Side-chain swaps in an antibody Fv against a Chloroflexota peptidase A2 domain

The target was a peptidase A2 domain-containing protein from Chloroflexota. Its site spanned a helix, several strands and neighbouring loops, and mixed charged side chains with prolines and other nonpolar residues. All structures here were computed, and each verdict came from a prediction of the interface, with no affinity ever measured.

Target sequence: MFHYDTQVMPPAPVVKTQVINPLTEETSHLPGKLDTGAAMTVIPREIVTALHLEQMGDVLCQGYDGVETPRPLYYVALEVTGYHISMVEVTTSPRRDVLLGRDVLNHFILTLNGKDLTFELQDP

Starting Fv: VH: EVQLVESGPSLVKPSQTLSLTCSVTGDSLSDNAINWIRKFPGNKLEFMGYIHNSGTTFYKPSLKSRISITRDTSKNQYFLQLNSVTAEDTATYYCAREVLYGLLDTIAFAYWGQGTSVTVSS VL: DIQMTQTTSSLSASLGDGITISCRASQDISKYLNWYQQKPDGTVKLLIYYASNLQSGVPSRFSGSGSGTDYSLTISNLEQEDIATYFCQQIKLFPSTFGGGTKLEIK

A model of the two together, with the target as the first chain:
Amino acid sequence: MFHYDTQVMPPAPVVKTQVINPLTEETSHLPGKLDTGAAMTVIPREIVTALHLEQMGDVLCQGYDGVETPRPLYYVALEVTGYHISMVEVTTSPRRDVLLGRDVLNHFILTLNGKDLTFELQDP
Amino acid sequence: EVQLVESGPSLVKPSQTLSLTCSVTGDSLSDNAINWIRKFPGNKLEFMGYIHNSGTTFYKPSLKSRISITRDTSKNQYFLQLNSVTAEDTATYYCAREVLYGLLDTIAFAYWGQGTSVTVSS
Amino acid sequence: DIQMTQTTSSLSASLGDGITISCRASQDISKYLNWYQQKPDGTVKLLIYYASNLQSGVPSRFSGSGSGTDYSLTISNLEQEDIATYFCQQIKLFPSTFGGGTKLEIK
């Protein structure tokens, strides 16, 4: 059982996340925010440099304003709460945390308890 | 109404460690990082690095061997250390807090301290 | 690192005029560009984020535009309080970098 991050307002489900270069196994540790509204997982730009990630192409991302912008595409492995996900396609943004989208979240039974500010990630 | 105030010595001798404090009051509950920026004589700004609310740090690569950013969460204070300073480190030092504009997935430094002037001289 | 160039280091203009400050990036920054104002007393304010979005509390006479490598800050109906140095910042790549600044003086 995990707790929401109460330093975020409103409080949000945040989990310790490891971002891993699948070729070198270089690893970075940072917070990951769960976001069922996001289709694709996003990592901070600085992780690309820190893990020596190679760009595998581009993806068109549509922002809230409807404008499509090409963003770089990378492969990573992720470790979330002891669960290893070996190949995830990610892009980058100026954000300072990992945004865990449905591409990752759909590997789990996700239970969000907003009343108690707790959540669970289960892979039975 | 986030307020940031930098403090520390105004004069540091070459080869010593520069140590500065950023004190934060009126903090918002949004996810954030504290960033350190310096302005050289001649108005050139340089981003130095940041510490995220989680404690995770990232530094400008050219400074990585000399810089350390830490925090004391109980006092809402953030610390910059820059080792082995030279006259080239003479600058006004700022701490700044970003805002995440989630709909555009971007950040900007919405809150800045007034800055503290540091001279590195014998 | 991405180089940010503000070719005009200082401008002089009259009250009520409009001015445009230019900022050029060494590569595409995809509108990941912010504008800041530093007043003579040292106070720094965010004006524009993501090339064209006005920060809350900033007068509507400020506007931003641009895409790719070329960006502009426009100030219309200049007022005495607009005496300041203006900096652009890219945040497309880490580390973030700033332009050299444009100092505005009012005659």
């Amino acid at each position: 059982m995990f707790h929401y991050d109460t330093q975020v307002m409103p409080p949000a489900p945040v989990v310790k996340t490891q971002v891993i270069n699948p070729l070198t196994e270089e690893t970075s540790h940072l917070p990951g925010k769960l976001d069922t509204g996001a289709a694709m997982t996003v990592i901070p730009r600085e992780i690309v440099t820190a893990l020596h990630l190679e760009q595998m192409g581009d993806v068109l991302c549509q922002g809230y304003d409807g404008v499509e912008t090409p963003r770089p595409l990378y492969y990573v492995a992720l470790e979330v709460t002891g669960y290893h996900i070996s190949m995830v396609e990610v892009t980058t943004s100026p954000r300072r945390d990992v945004l865990l989208g449905r591409d990752v979240l759909n590997h789990f039974i996700l239970t969000l308890n907003g009343k108690d500010l707790t959540f669970e990630l289960q892979d039975p | 109404e986030v307020q940031l105030v930098e403090s520390g010595p105004s004069l540091v001798k070459p080869s010593q460690t520069l140590s500065l404090t950023c004190s934060v009051t009126g903090d918002s509950l949004s996810d954030n990082a504290i960033n350190w920026i310096r302005k050289f004589p001649g108005n050139k700004l340089e981003f130095m690095g940041y510490i995220h609310n989680s404690g995770t740090t990232f530094y400008k690569p050219s400074l990585k061997s000399r810089i350390s950013i830490t925090r004391d969460t109980s006092k809402n204070q953030y610390f910059l250390q820059l080792n082995s300073v030279t006259a080239e480190d003479t600058a006004t030092y700022y701490c700044a807090r970003e805002v995440l504009y989630g709909l555009l997935d971007t950040i900007a430094f919405a809150y800045w301290g007034q800055g503290t002037s540091v001279t590195v001289s014998s | 690192d991405i180089q940010m160039t503000q070719t005009t280091s200082s401008l002089s203009a009259s009250l009520g005029d409009g001015i445009t400050i230019s900022c050029r990036a060494s590569q595409d920054i995809s509108k990941y560009l912010n504008w800041y104002q530093q007043k003579p007393d040292g106070t720094v304010k965010l004006l524009i984020y993501y090339a064209s979005n006005l920060q809350s509390g900033v007068p509507s006479r400020f506007s931003g535009s641009g895409s790719g490598t070329d960006y502009s800050l426009t100030i219309s109906n200049l007022e005495q309080e607009d005496i300041a140095t203006y900096f652009c910042q890219q945040i497309k790549l880490f580390p973030s970098t700033f332009g050299g600044g444009t100092k505005l003086e009012i005659k």

Heavy-chain residues carry H:, light-chain residues carry L:, and target residues have no prefix. Numbering runs sequentially along each chain and follows no antibody scheme.

In the starting model, CDR-H3 lay along the target's P94, R95 and R96 and reached R71 and Y64. CDR-H2 and CDR-L3 met the helix bearing R45 and E46, while CDR-H1 and the tip of CDR-H2 touched the loop around Q7. Each variant was built on the best design so far and compared with it.

H:L103E with L:I91G gave a poorer predicted binder, and the starting design stayed. H:L103 had packed against Y64, which glutamate only grazed. Glycine at L:91 kept the backbone hydrogen bond to R45 but had no side chain to cover P94. Both swaps removed nonpolar contact with a ring, a likely cost that new packing on R95 and a backbone bond from L:K92 to R45 apparently did not repay.

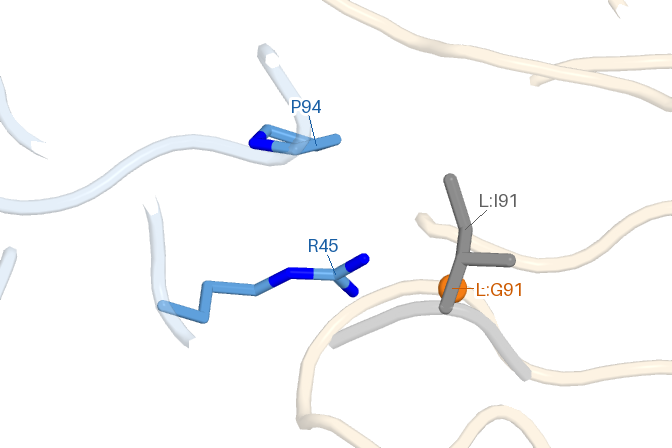
L:I91G is shown near R45 and P94, with the old side chain in gray, the new one in orange and target residues in blue. In every panel, a dashed line is a polar contact in that particular model; the text follows the consensus of the predictions, so the two can differ.

H:S30R, in CDR-H1, left predicted binding about the same and was not kept. Serine had brushed Q7 and V8, and arginine packed on Q7. It formed no salt bridge, so its charge seemed to go unused.

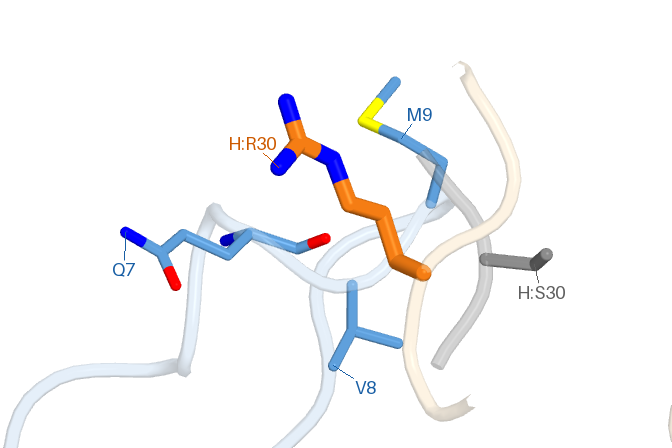
H:S30R is shown beside Q7, V8 and M9.

Pairing H:L29V with L:Y32W also yielded a comparable predicted binder, and neither swap was carried forward. Valine packed on V8, where leucine had only grazed Q7. The larger tryptophan, in CDR-L1, kept tyrosine's contact with P94 and reached R71 too. H:H52 gained a hydrogen bond to the R96 backbone while H:N53 lost its bond to Q7, so gains and losses may have cancelled.

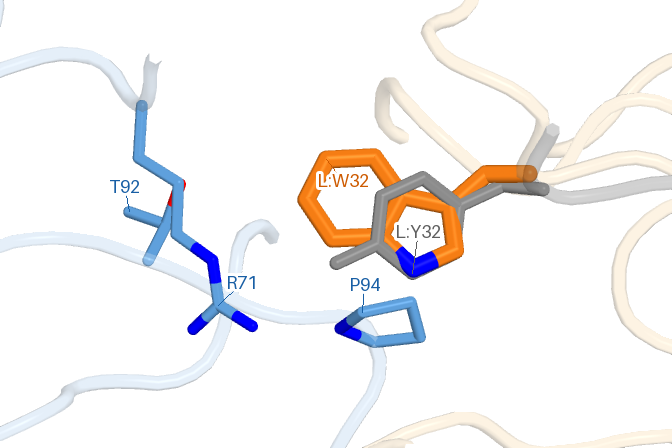
L:Y32W is shown with R71, T92 and P94.

The variant with H:N53Y and L:F94Y was a better predicted binder and became the best design so far. In CDR-H2, asparagine had hydrogen-bonded to Q7, whereas tyrosine bonded to D5 and packed on both D5 and Q7. In CDR-L3, phenylalanine had rested on E46, and tyrosine covered R45 as well. Tyrosine plausibly suited these polar patches because its ring can lie against side-chain carbons while its hydroxyl faces water or a polar partner. Neither swap was tested alone, so the credit could not be divided.

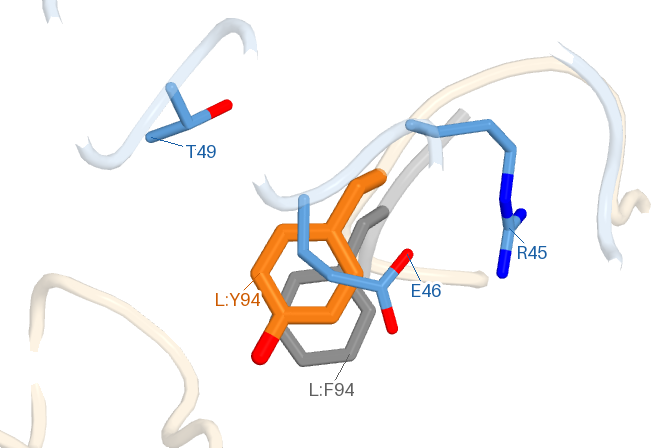
L:F94Y is shown against R45, E46 and T49.

With H:Y50R and H:T56N, both in CDR-H2, the Fv became a far poorer predicted binder, and the pair was dropped. The variant could not be placed reliably on the target, so its contacts were unknown. H:Y50 had hydrogen-bonded to E46 and packed on E46 and R96, while H:T56 had only skimmed H29, L30 and P31. Losing the ring and putting a positive charge beside R96 seemed the likelier cause, though this was not isolated.

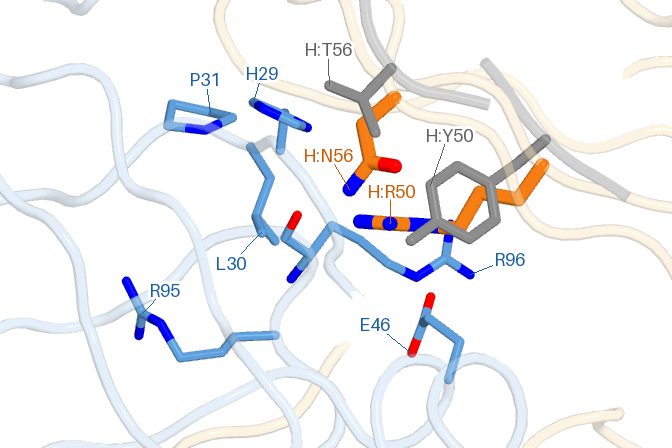
H:T56N and H:Y50R are laid onto the earlier design's pose, with H29, L30, P31, E46, R95 and R96 drawn.

H:L29M plus H:I107V made a poorer predicted binder and was set aside. In the best design so far H:L29 packed on M9, but methionine made no lasting contact. Valine at H:107, in CDR-H3, still packed on P94 with one carbon fewer. A looser fit at either place could have been responsible.

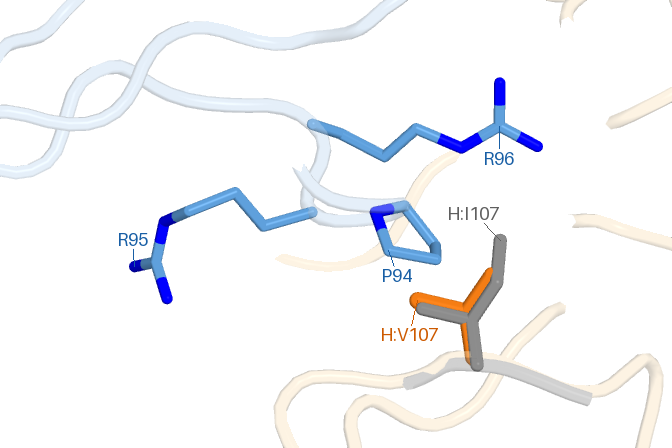
H:I107V is shown next to P94, R95 and R96.

Combining H:S30W and L:K92R produced no clear change in predicted binding, so the best design so far stood. By now H:S30 packed on Q7 and hydrogen-bonded to the backbones of Q7 and V8; tryptophan retained only the packing. Arginine at L:92 grazed R45, as lysine had, and also P70. Added packing by H:Y53 on V8 and H:D105 on S93 may have offset the lost bonds. As with arginine earlier, a large residue at H:30 brought no evident benefit.

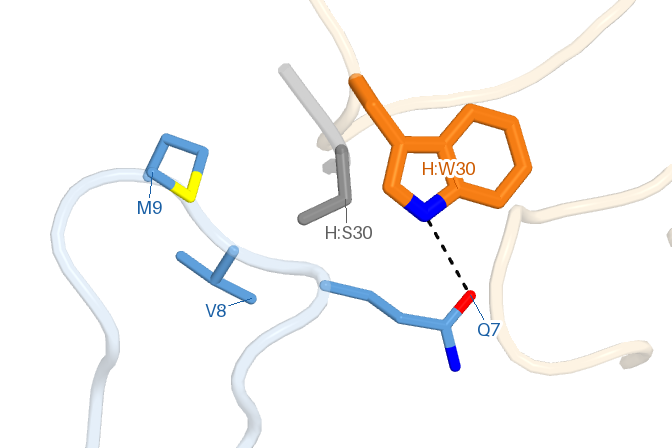
H:S30W is shown alongside Q7, V8 and M9.

A poorer predicted binder came from H:S54I with H:F58H, and these CDR-H2 swaps were discarded. Isoleucine added L30 to serine's contact with P31. However, H:F58 had spread over E46, I47 and A50, and histidine held only E46. The smaller, more polar ring was probably a worse match for the helix's nonpolar face, although the isoleucine could also have contributed.

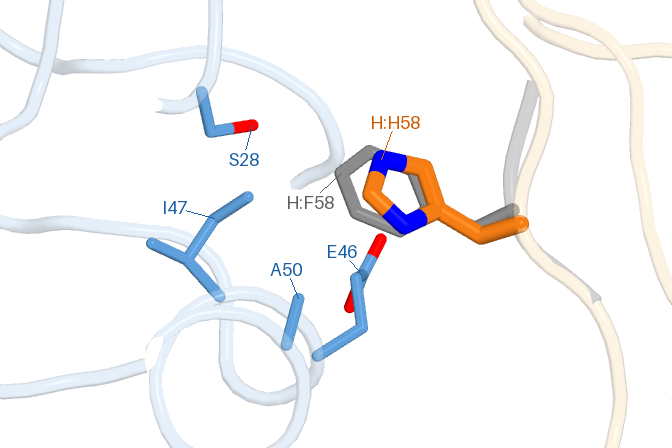
H:F58H is shown with S28, E46, I47 and A50.

L:L93I resulted in an essentially equal predicted binder and was not adopted. Leucine had made a backbone hydrogen bond to R45, which isoleucine hardly touched. Branching nearer the main chain may have nudged CDR-L3, but this particular bond appeared dispensable.

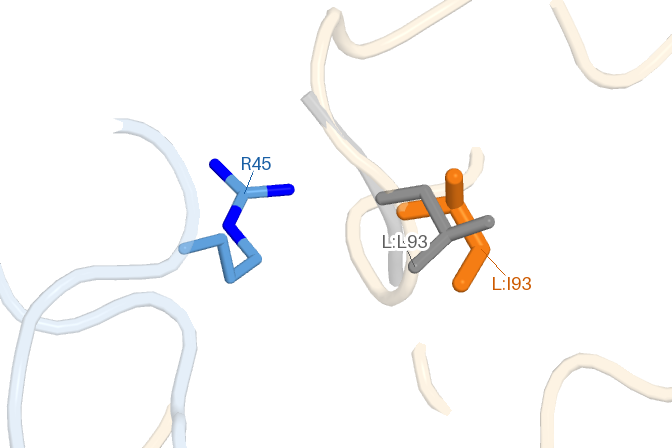
L:L93I is shown near R45.

L:I91M alone made the Fv a better predicted binder and was carried forward. Like isoleucine, methionine packed on P94 and made a backbone hydrogen bond to R45. The new contact lay elsewhere, with H:I107 packing on R95. A flexible, unbranched side chain may have let CDR-L3 and CDR-H3 settle more closely around this loop. That reading also fitted the earlier glycine variant, which had left P94 less covered.

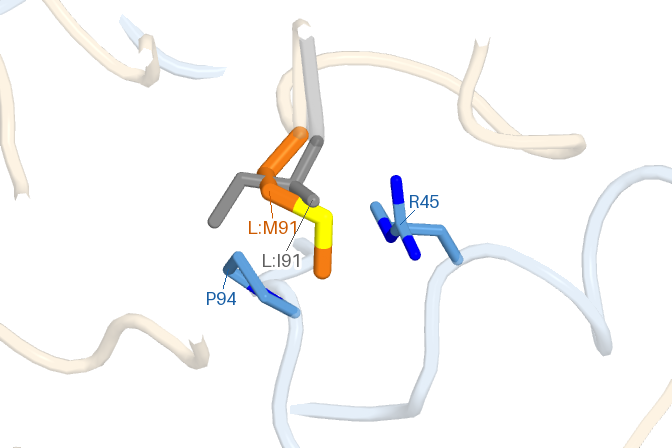
L:I91M is shown with R45 and P94.

H:G102E together with L:L93F gave a better predicted binder, which took over as the best design so far. Glycine in CDR-H3 had made no stable contact, and glutamate formed a salt bridge with K33. Phenylalanine preserved leucine's backbone bond to R45, while H:I107 lost its packing on R95. Pairing a previously unmatched lysine was the most plausible source of the gain, but the swaps were not separated.

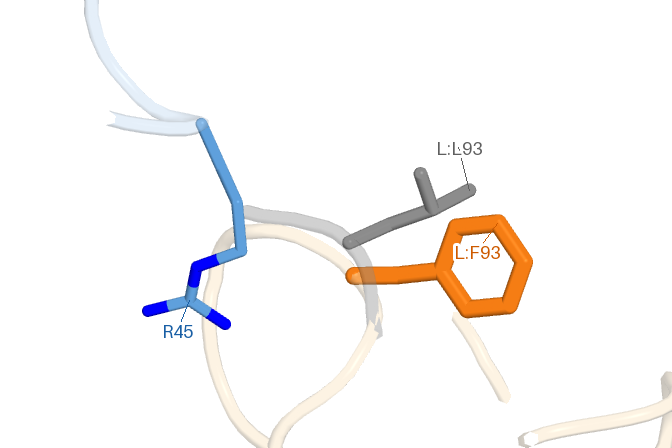
L:L93F is shown beside R45.

Predicted binding was roughly unchanged by H:D31I with H:T56V, and both were left behind. H:D31 had packed on V8 and shared a main-chain hydrogen bond with Q7, whereas isoleucine merely brushed Q7. Valine at H:56 packed on L30, which threonine had only skimmed. A loss in CDR-H1 may have balanced a small nonpolar gain in CDR-H2.

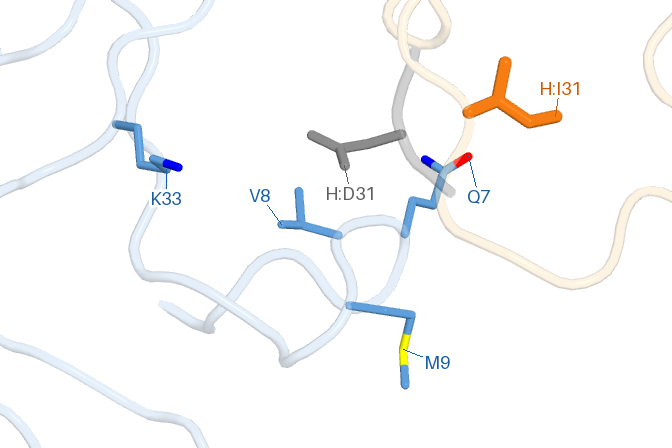
H:D31I is shown among Q7, V8, M9 and K33.

The variant carrying H:A33R and H:D105T was a far poorer predicted binder and was rejected. No dependable binding pose emerged. H:D105 had formed salt bridges with R71 and R95 and a hydrogen bond to S93, and neutral threonine could not supply that charge pairing. H:A33, in CDR-H1, had sat just within reach of R96, where an arginine risked crowding and repulsion. Either swap might have been enough.

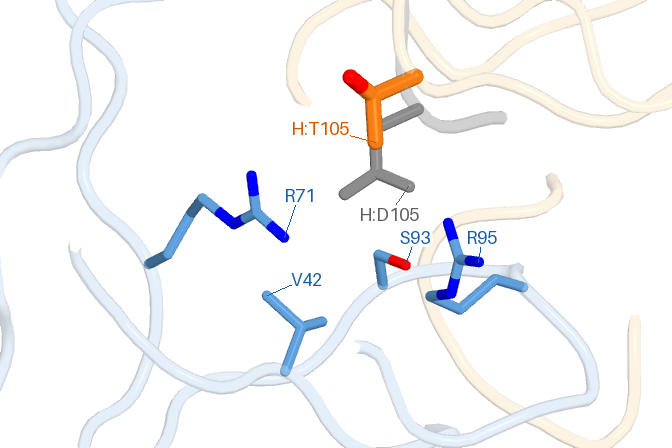
H:D105T is laid onto the earlier design's pose, with V42, R71, S93 and R95 drawn.

H:E98Q and H:T106F, both in CDR-H3, led to a poorer predicted binder and were not retained. Glutamate had packed on R96 and formed a salt bridge with it, and glutamine offered only a hydrogen bond. Phenylalanine packed on P94, which threonine had grazed. H:E102 gained a salt bridge to R95, but H:D105 lost S93 and H:D31 lost V8. Removing the charge opposite R96 was a likely cost, though the bulky ring may also have shifted the loop.

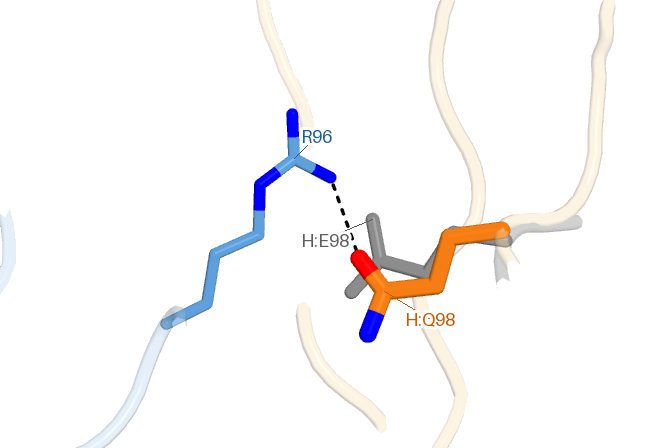
H:E98Q is shown facing R96.

The best design overall carried H:N53Y, H:G102E, L:I91M, L:L93F and L:F94Y. It was a far better predicted binder than the start, and its interface was modelled with confidence.

Final Fv: VH: EVQLVESGPSLVKPSQTLSLTCSVTGDSLSDNAINWIRKFPGNKLEFMGYIHYSGTTFYKPSLKSRISITRDTSKNQYFLQLNSVTAEDTATYYCAREVLYELLDTIAFAYWGQGTSVTVSS VL: DIQMTQTTSSLSASLGDGITISCRASQDISKYLNWYQQKPDGTVKLLIYYASNLQSGVPSRFSGSGSGTDYSLTISNLEQEDIATYFCQQMKFYPSTFGGGTKLEIK

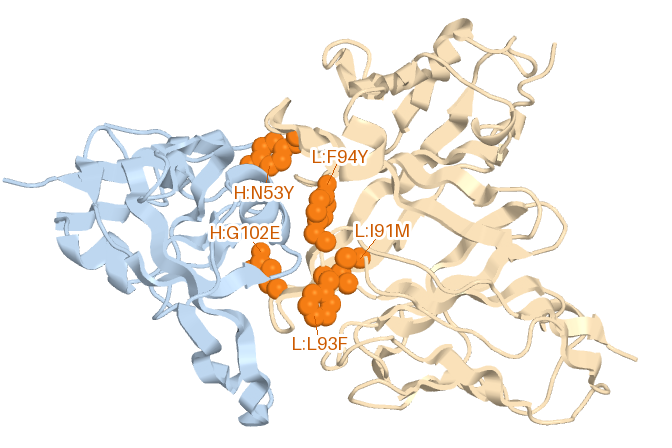
The whole final complex is shown with the target in pale blue, the binder in pale orange and the side chains that differ from the start as orange spheres.

Taken together, the predictions favored acidic CDR-H3 residues opposite the target's basic ones: H:E98 at R96, H:D105 at R71 and R95, and H:E102 at K33. They favored aromatic rings along the helix, with H:Y50 between E46 and R96, H:F58 on E46 and I47, and L:Y94 on R45 and E46, as well as H:Y53 at D5 and Q7. Nonpolar cover was preferred for P94, from L:M91, H:I107 and L:Y32, and for Y64, from H:L103. Only L:I91M was shown to help on its own, so the other preferences were inferred from paired swaps and contacts.

H:30 and L:93 tolerated varied side chains. The predictions argued against placing arginine near R96, neutralizing the acids at H:98 or H:105, and making the residues that covered P94, Y64 or I47 smaller or more polar.